# Editing a nanobody against pyruvate carboxylase subunit B

The target is pyruvate carboxylase subunit B from Archaeoglobales, possibly a single domain of it.

Target sequence: MKLKDEIIKALEDFFRSAKDYRRVQWELDNIIYPYIGNYIANGYLTKEEGKEIFEFCEKKLKELKNQGVQPSSS

Starting nanobody, numbered sequentially: EVQLVESGGGLVQPGGSLTLSCAASGFTFTFAPMAWYRQAPGKKRELVAGILFNRPIAYDDSVKGRFTISRDNAKNSVYLQMNSLRAEDTAVYYCARDQNGRFRPEDDVWGQGTLVTVSS

This is the structural model for those sequences.
Amino acid sequence: MKLKDEIIKALEDFFRSAKDYRRVQWELDNIIYPYIGNYIANGYLTKEEGKEIFEFCEKKLKELKNQGVQPSSS
Amino acid sequence: EVQLVESGGGLVQPGGSLTLSCAASGFTFTFAPMAWYRQAPGKKRELVAGILFNRPIAYDDSVKGRFTISRDNAKNSVYLQMNSLRAEDTAVYYCARDQNGRFRPEDDVWGQGTLVTVSS
Repeated sequence: MKLKDEIIKALEDFFRSAKDYRRVQWELDNIIYPYIGNYIANGYLTKEEGKEIFEFCEKKLKELKNQGVQPSSS
Repeated sequence: EVQLVESGGGLVQPGGSLTLSCAASGFTFTFAPMAWYRQAPGKKRELVAGILFNRPIAYDDSVKGRFTISRDNAKNSVYLQMNSLRAEDTAVYYCARDQNGRFRPEDDVWGQGTLVTVSS
């Protein structure tokens, strides 16, 4: 299985358990996207593979925003 | 807040084995490259092993075949299995979160370290 596919599988689980759009957006912008960018820069992913991952994340983020996902207070 | 806590260091005879552990908290662990460094007295801190996602990608030449880096993403933990230990492996061992995937010590977040002493 390619590294890209393993990463997308992990991201599916990340988005599936998402509870707060703003926290998800923050993690993408400050944690996940920088690491994916570094994977590309160091040759662990191709630019095309990175683009696929970014596009997957942006689509999922937009879906969360449009659904207005907010967790209930526990 | 990001925290890295090493454990498992100790005194061991040459030819012996130790397993170092590093518990991580306060950040998204799975995607962060992780590393073990070591620093002997009077020497620079040097990379021992690095791991990207679930793939070991770097070992210092002096430890290849003897040390194995691994991680357990469900436990937010990184491990260093050290076998066939030698006196020159004596050092403080540090777990680090690599900031940019290049395994360079100047930008990493560090634990407090765990002492490994290899002595007859």

All structures and binding outcomes here are computational estimates, not measurements.

## F31Y/D98E

Q: Binder Phe31 packs against target Leu11, Ile32 and Tyr35 and makes a backbone hydrogen bond to Tyr39, while binder Asp98 grazes Tyr35. Is F31Y/D98E an upgrade?

A: No, it is a predicted downgrade, so the starting design remains the template, the best design so far. The variant has no reliable pose, leaving the cause unclear.

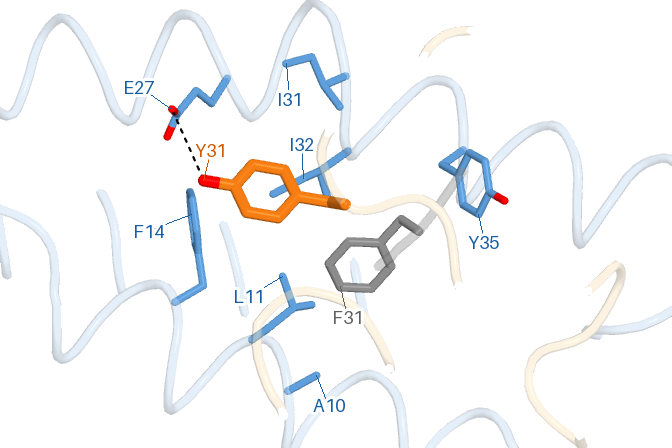
F31Y near target Leu11, Ile32 and Tyr35, with the old side chain gray, the new one orange and target residues blue. The close-ups each come from a single predicted structure, whose polar contacts are dashed; the text counts only contacts that most of the models share.

## T28R/I57L

Q: Binder Thr28 touches target Ile31, and binder Ile57 touches target Tyr44. Would T28R/I57L strengthen the grip?

A: Yes, predicted binding strengthens, and this becomes the template. Arg28 lies against target Phe14 and forms a salt bridge with Glu27, while Leu57 keeps the Tyr44 contact. Binder Phe31 trades target Tyr35 for Ala10. Arginine's reach and charge may help, though neither edit is tested alone.

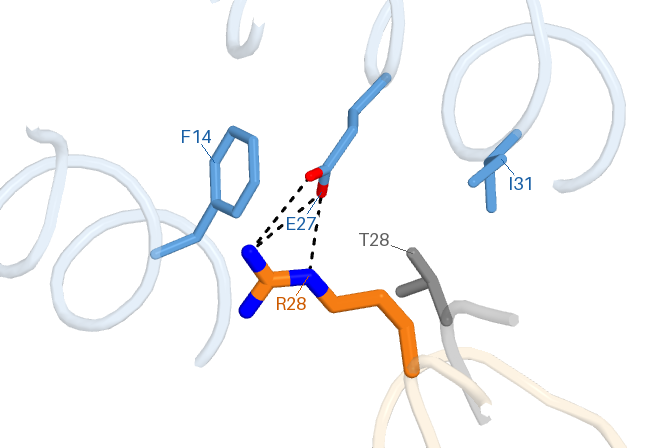
T28R beside target Phe14, Glu27 and Ile31.

## P33I

Q: Binder Pro33 rests on target Tyr35. Does P33I tend to improve or spoil binding?

A: It improves predicted binding and is kept. Ile33 meets target Tyr39, and binder Arg28, Phe31 and Phe53 gain contacts with target Ile31, Tyr35 and Ala10, respectively. A branched hydrophobic residue, free of proline's backbone constraint, may let the loops settle closer.

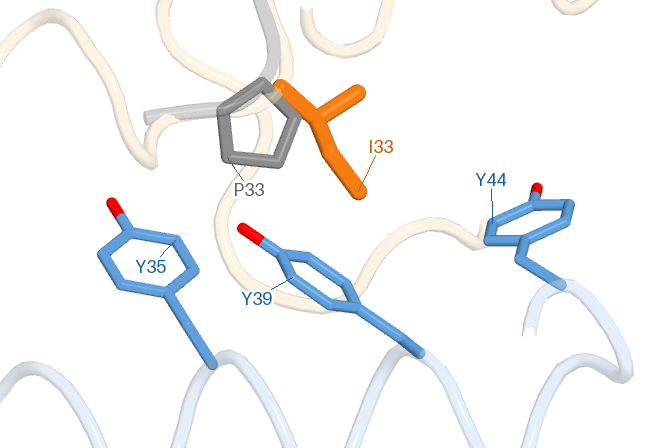
P33I among target Tyr35, Tyr39 and Tyr44.

## R28N/R55T

Q: Binder Arg28 touches target Phe14 and Ile31 and pairs with Glu27. Binder Arg55 touches target Leu3, hydrogen-bonds to the Met1 backbone and pairs with Glu6. Does R28N/R55T affect binding?

A: It seems to: predicted binding improves, and both edits join the template. Asn28 retains target Ile31, and Thr55 hydrogen-bonds to Glu6. Both salt bridges disappear, suggesting they are dispensable, perhaps because immobilizing and desolvating arginines is costly.

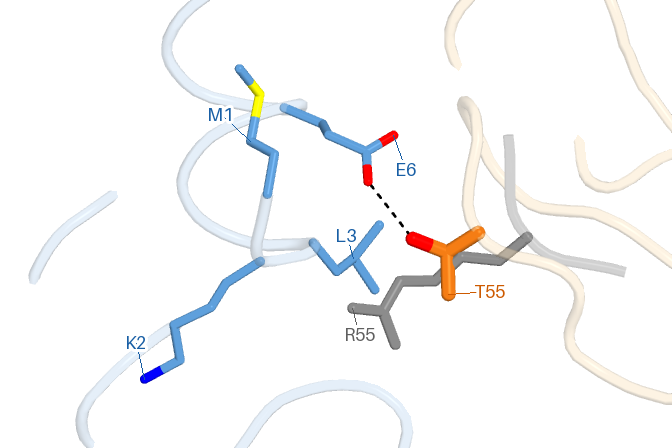
R55T near target Met1, Leu3 and Glu6.

## F53G/D108L

Q: Binder Phe53 nestles among target Leu3, Glu6, Ile7, Ala10 and Tyr39, whereas binder Asp108 has no lasting contact. Does F53G/D108L improve complementarity?

A: No, predicted binding worsens sharply, and no dependable pose emerges. Removing the ring from its largely hydrophobic patch is the likelier cause, although D108L may contribute.

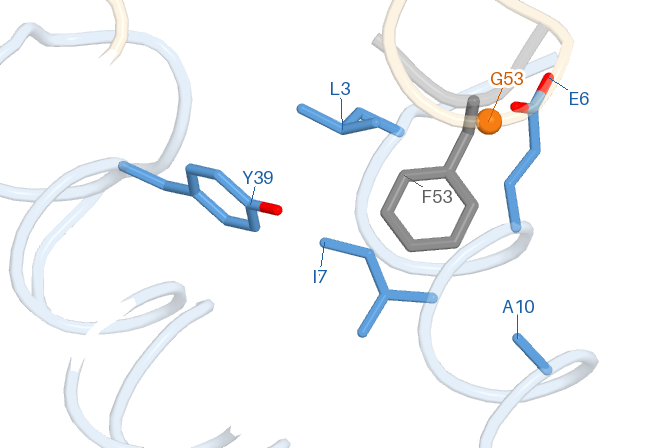
F53G facing target Leu3, Glu6, Ile7, Ala10 and Tyr39.

## A58K

Q: Binder Ala58 makes no persistent target contact. Would A58K be a step backward?

A: No, the prediction is more like standing still, and the template keeps alanine. Lys58 finds no partner either, which probably explains the indifference, although binder Phe31 picks up target Ala10.

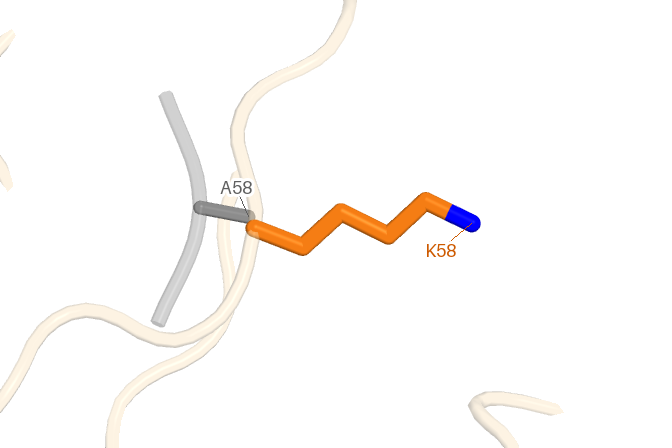
A58K, with no target residue close enough to draw.

## F103G/D108S

Q: Binder Phe103 only brushes target Tyr44, and binder Asp108 has no stable target partner. Is F103G/D108S an upgrade over the template?

A: Yes, it is a large predicted upgrade, and both edits are kept. Neither new residue holds the target, but nearby CDR3 contacts change. Binder Gln99 and Asn100 gain backbone hydrogen bonds to target Asn38 and Tyr44, respectively, and binder Arg102 also bonds to Tyr44. Backbone bonds from binder Asn100 to target Asn42 and binder Gly101 to Tyr44 are lost. Glycine's flexibility may let the loop refit, but the serine could matter too.

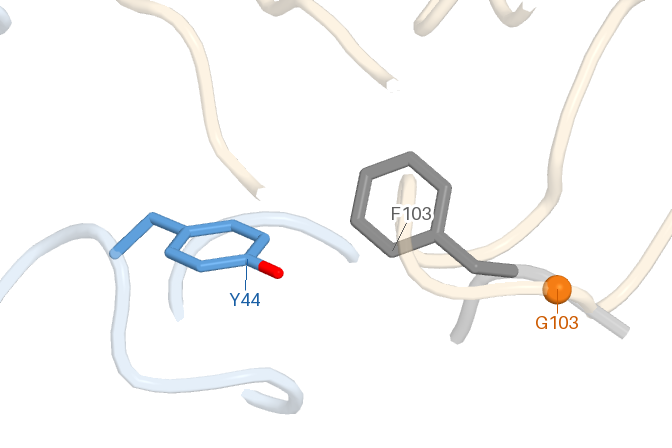
F103G beside target Tyr44.

## Q99H

Q: Binder Gln99 makes a backbone hydrogen bond to target Asn38. Would Q99H tighten the grip?

A: Yes, modelled binding strengthens, and His99 enters the template. The backbone bond persists, binder Asn54 gains packing against target Glu6, and binder Arg102 loses its packing against target Tyr44. These shifts do not clearly explain the gain.

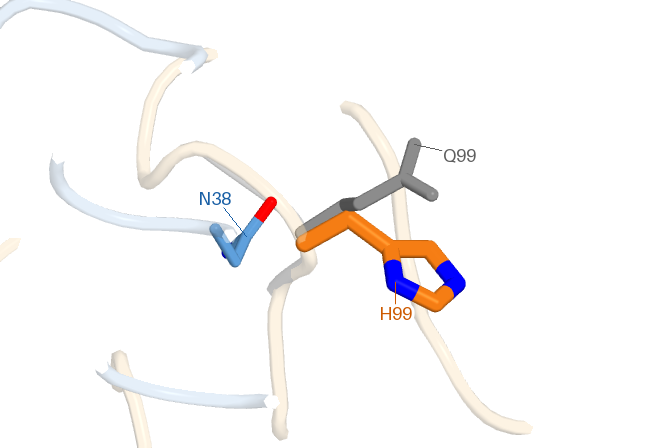
Q99H beside target Asn38.

## F53Y/L57P

Q: Binder Phe53 occupies the patch around target Ile7, and binder Leu57 leans on target Tyr44. Does F53Y/L57P improve or spoil binding?

A: It badly spoils predicted binding, leaving no trustworthy pose. Tyrosine's hydroxyl may be hard to bury, or proline may distort CDR2.

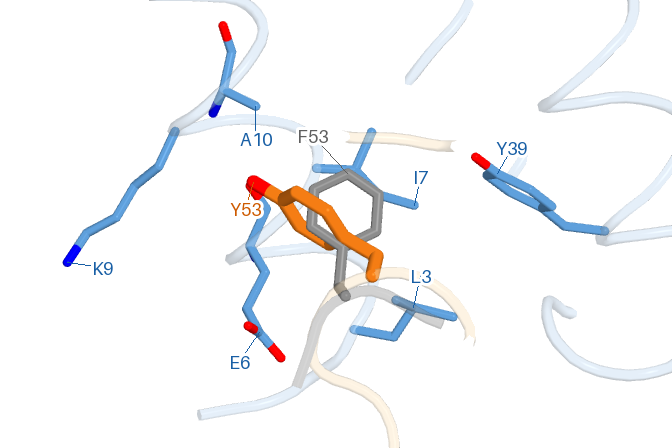
F53Y laid onto the template's pose, near target Glu6, Ile7, Lys9 and Ala10.

## L52F

Q: Binder Leu52 sits between target Leu3, Tyr39 and Tyr44. Does L52F affect binding?

A: It seems to: predicted binding weakens greatly. Phe52 touches the same residues, and binder Glu106 even gains a hydrogen bond to target Tyr35. The contacts do not explain the loss, though a rigid ring may fit this space poorly.

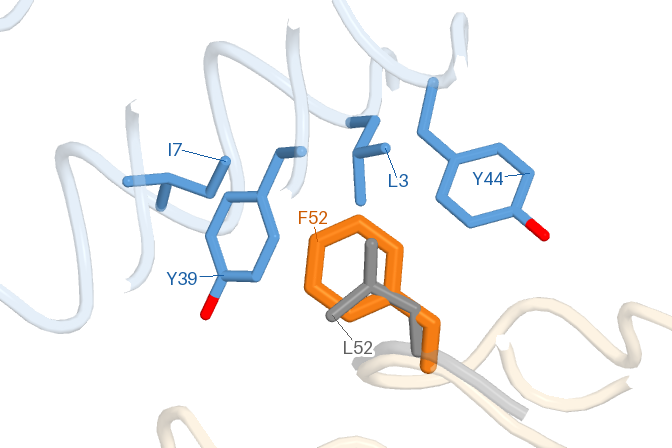
L52F among target Leu3, Ile7, Tyr39 and Tyr44.

## F53L/N100D

Q: Binder Phe53 spans target Leu3, Glu6, Ile7, Ala10 and Tyr39, and binder Asn100 makes a backbone hydrogen bond to target Tyr44. Does F53L/N100D improve complementarity?

A: No, computed binding worsens. Asp100 preserves the backbone bond, but Leu53 reaches only Glu6 and Ile7. Leucine probably underfills the patch, although the added negative charge could also cost something.

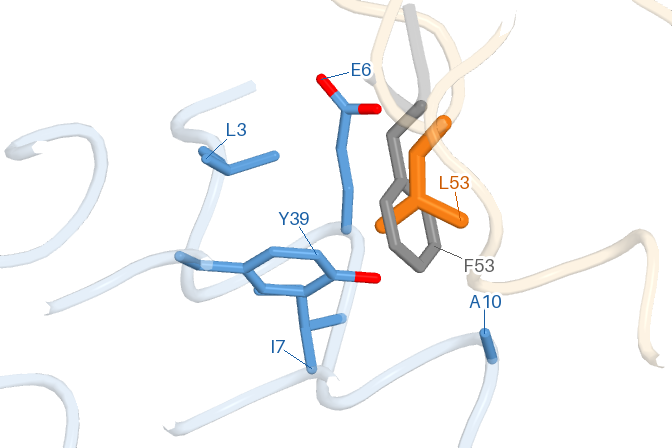
F53L near target Leu3, Glu6, Ile7, Ala10 and Tyr39.

## L52P/L57F

Q: Binder Leu52 and Leu57 both touch target Tyr44, and Leu52 also meets target Leu3 and Tyr39. Would L52P/L57F be a step backward?

A: Yes, a large one in the prediction, with no convincing pose. Proline could disturb the CDR2 backbone, and phenylalanine could crowd Tyr44.

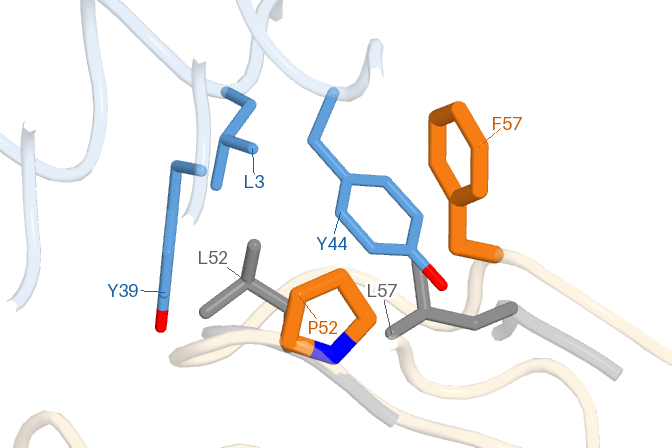
L52P/L57F beside target Leu3, Tyr39 and Tyr44.

## R102E

Q: Binder Arg102 hydrogen-bonds to target Tyr44. Is R102E an upgrade?

A: No, it is a steep predicted downgrade. Glu102 makes no lasting contact, and binder Phe31 and Asn54 lose packing against target Ala10 and Glu6, respectively. Shorter and oppositely charged, glutamate presumably cannot replace arginine as a hydrogen-bond donor.

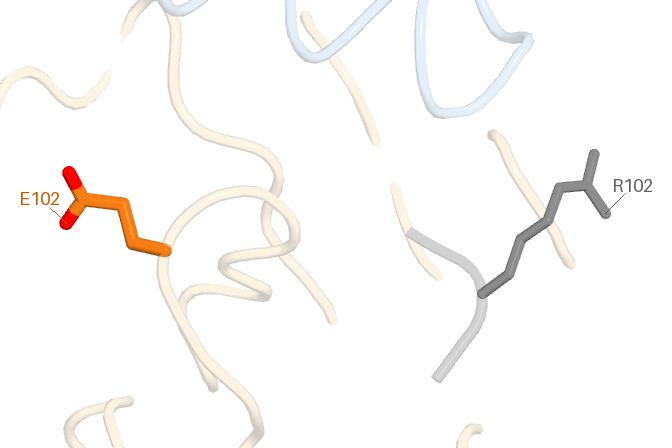
R102E, with the template laid onto the variant's pose and no target residue close enough to draw.

## F53Y/R102P

Q: Binder Phe53 covers the patch around target Ile7, and binder Arg102 bonds to target Tyr44. Would F53Y/R102P strengthen the grip?

A: No, the predicted grip is far weaker and the pose uncertain. Proline removes arginine's donor groups, which might suffice. Both Tyr53 variants also introduce a proline, so tyrosine's own effect remains unknown.

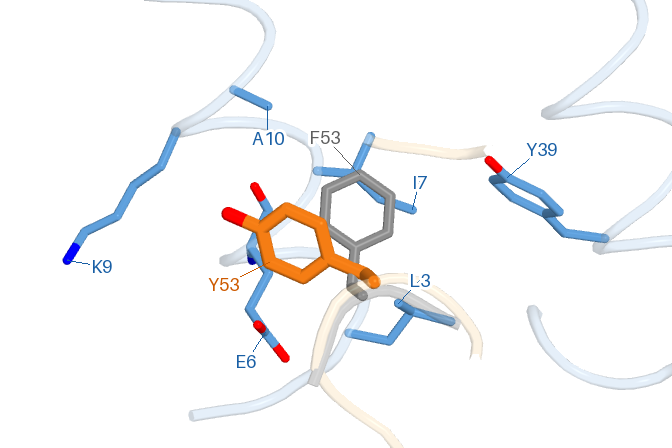
F53Y laid onto the template's pose, near target Leu3, Ile7, Ala10 and Tyr39.

## R102F

Q: The template's Arg102 offers target Tyr44 a hydrogen bond. Does R102F tend to improve or spoil binding?

A: It severely spoils modelled binding. Phe102 packs against Tyr44 without that bond, while binder Asn28 and Phe31 lose packing against target Ile31 and Tyr39, respectively. Together with R102E, this suggests that arginine's donor groups or positive charge matter more than bulk.

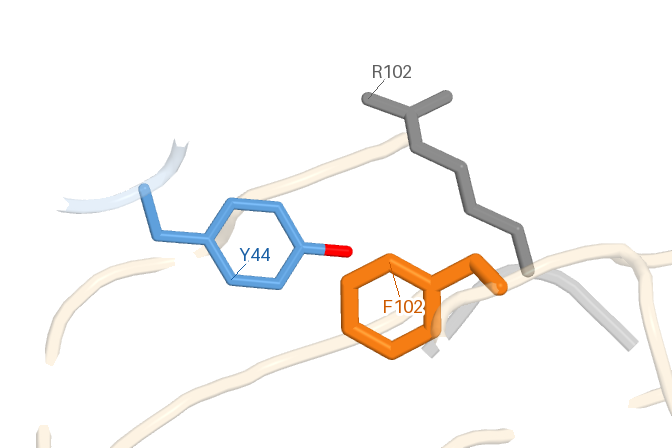
R102F beside target Tyr44.

## F31L/L52I

Q: Binder Phe31 contacts target Ala10, Leu11, Ile32, Tyr35, Ile36 and Tyr39, and binder Leu52 contacts target Leu3, Tyr39 and Tyr44. Does F31L/L52I affect binding?

A: It appears to: predicted binding falls sharply. Ile52 keeps the same partners. Leu31 retains the backbone bond to target Tyr39 but packs only against Ile7 and Tyr35. The smaller side chain probably leaves a gap, though isoleucine's different branching may also hurt.

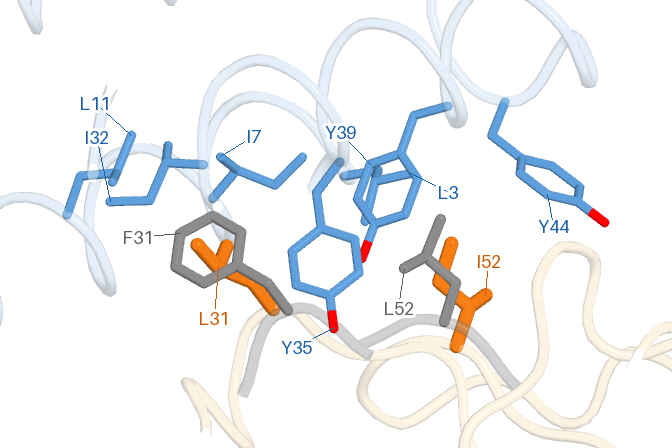
F31L/L52I among target Leu3, Ile7, Tyr35, Tyr39 and Tyr44.

## I33W/H99N

Q: Binder Ile33 rests on target Tyr39, and binder His99 makes a backbone hydrogen bond to target Asn38. Does I33W/H99N improve complementarity?

A: No, computed binding is much worse. Trp33 merely skims target Tyr44, Asn99 hardly reaches Asn38, and binder Leu52 loses Tyr44. Bulky tryptophan may pry the surfaces apart, but its effect is not isolated.

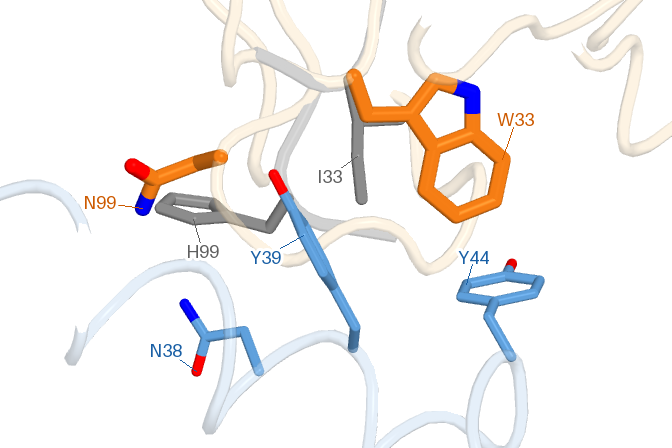
I33W/H99N near target Asn38, Tyr39 and Tyr44.

## F53N

Q: Binder Phe53 lies against target Leu3, Glu6, Ile7, Ala10 and Tyr39. Would F53N be a step backward?

A: Yes, predicted binding worsens. Asn53 hydrogen-bonds to the Glu6 backbone but gives up the ring's packing. A polar bond apparently cannot repay that lost hydrophobic contact.

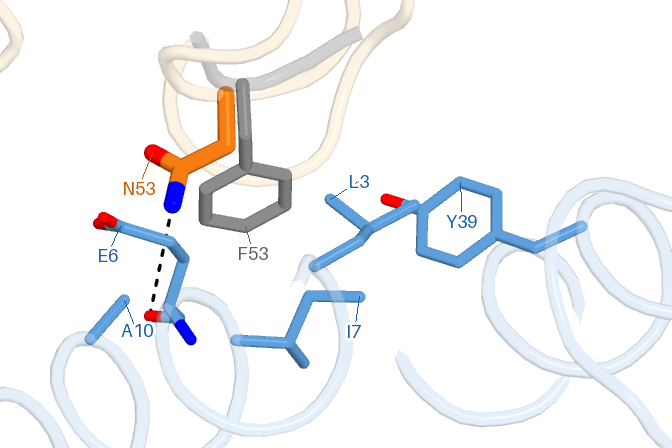
F53N facing target Leu3, Glu6, Ile7, Ala10 and Tyr39.

## T28N/P33I/R55T/I57L/Q99H/F103G/D108S

The best design overall is the template established by Q99H. It has a confidently modelled interface and is predicted to bind far better than the start.

Final sequence: EVQLVESGGGLVQPGGSLTLSCAASGFNFTFAIMAWYRQAPGKKRELVAGILFNTPLAYDDSVKGRFTISRDNAKNSVYLQMNSLRAEDTAVYYCARDHNGRGRPEDSVWGQGTLVTVSS

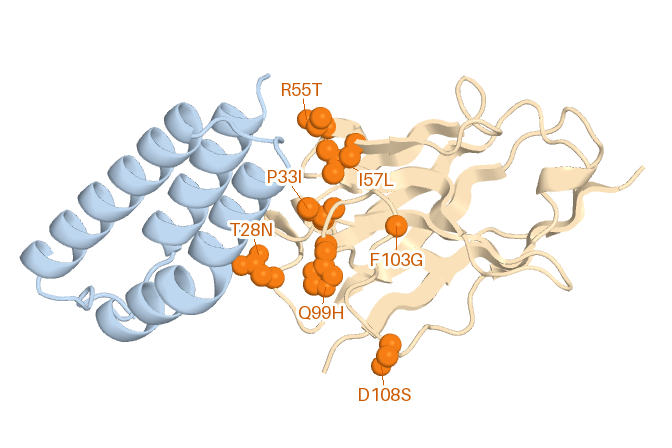
The final complex, with the target pale blue, the binder pale orange and side chains that differ from the start as orange spheres.

The predictions favor a hydrophobic core built on binder Phe31, against target Leu11, Ile32, Tyr35 and Ile36, and binder Phe53, against target Leu3, Ile7 and Ala10. Medium-sized aliphatic residues at binder positions 33, 52 and 57 cover target Tyr39 and Tyr44.

Around that core, they favor hydrogen bonds: binder Asn54 to target Glu6, binder Arg102 to target Tyr44, and backbone bonds from binder His99 and Asn100 to target Asn38 and Tyr44. Short polar residues at binder positions 28 and 55 are favored as a pair, as are Gly103 and Ser108.

They argue against shrinking either core phenylalanine, placing an aromatic ring at 52 or replacing Arg102. Tryptophan at 33 and prolines at 52, 57 or 102 also look unfavorable, although each appears only alongside another edit.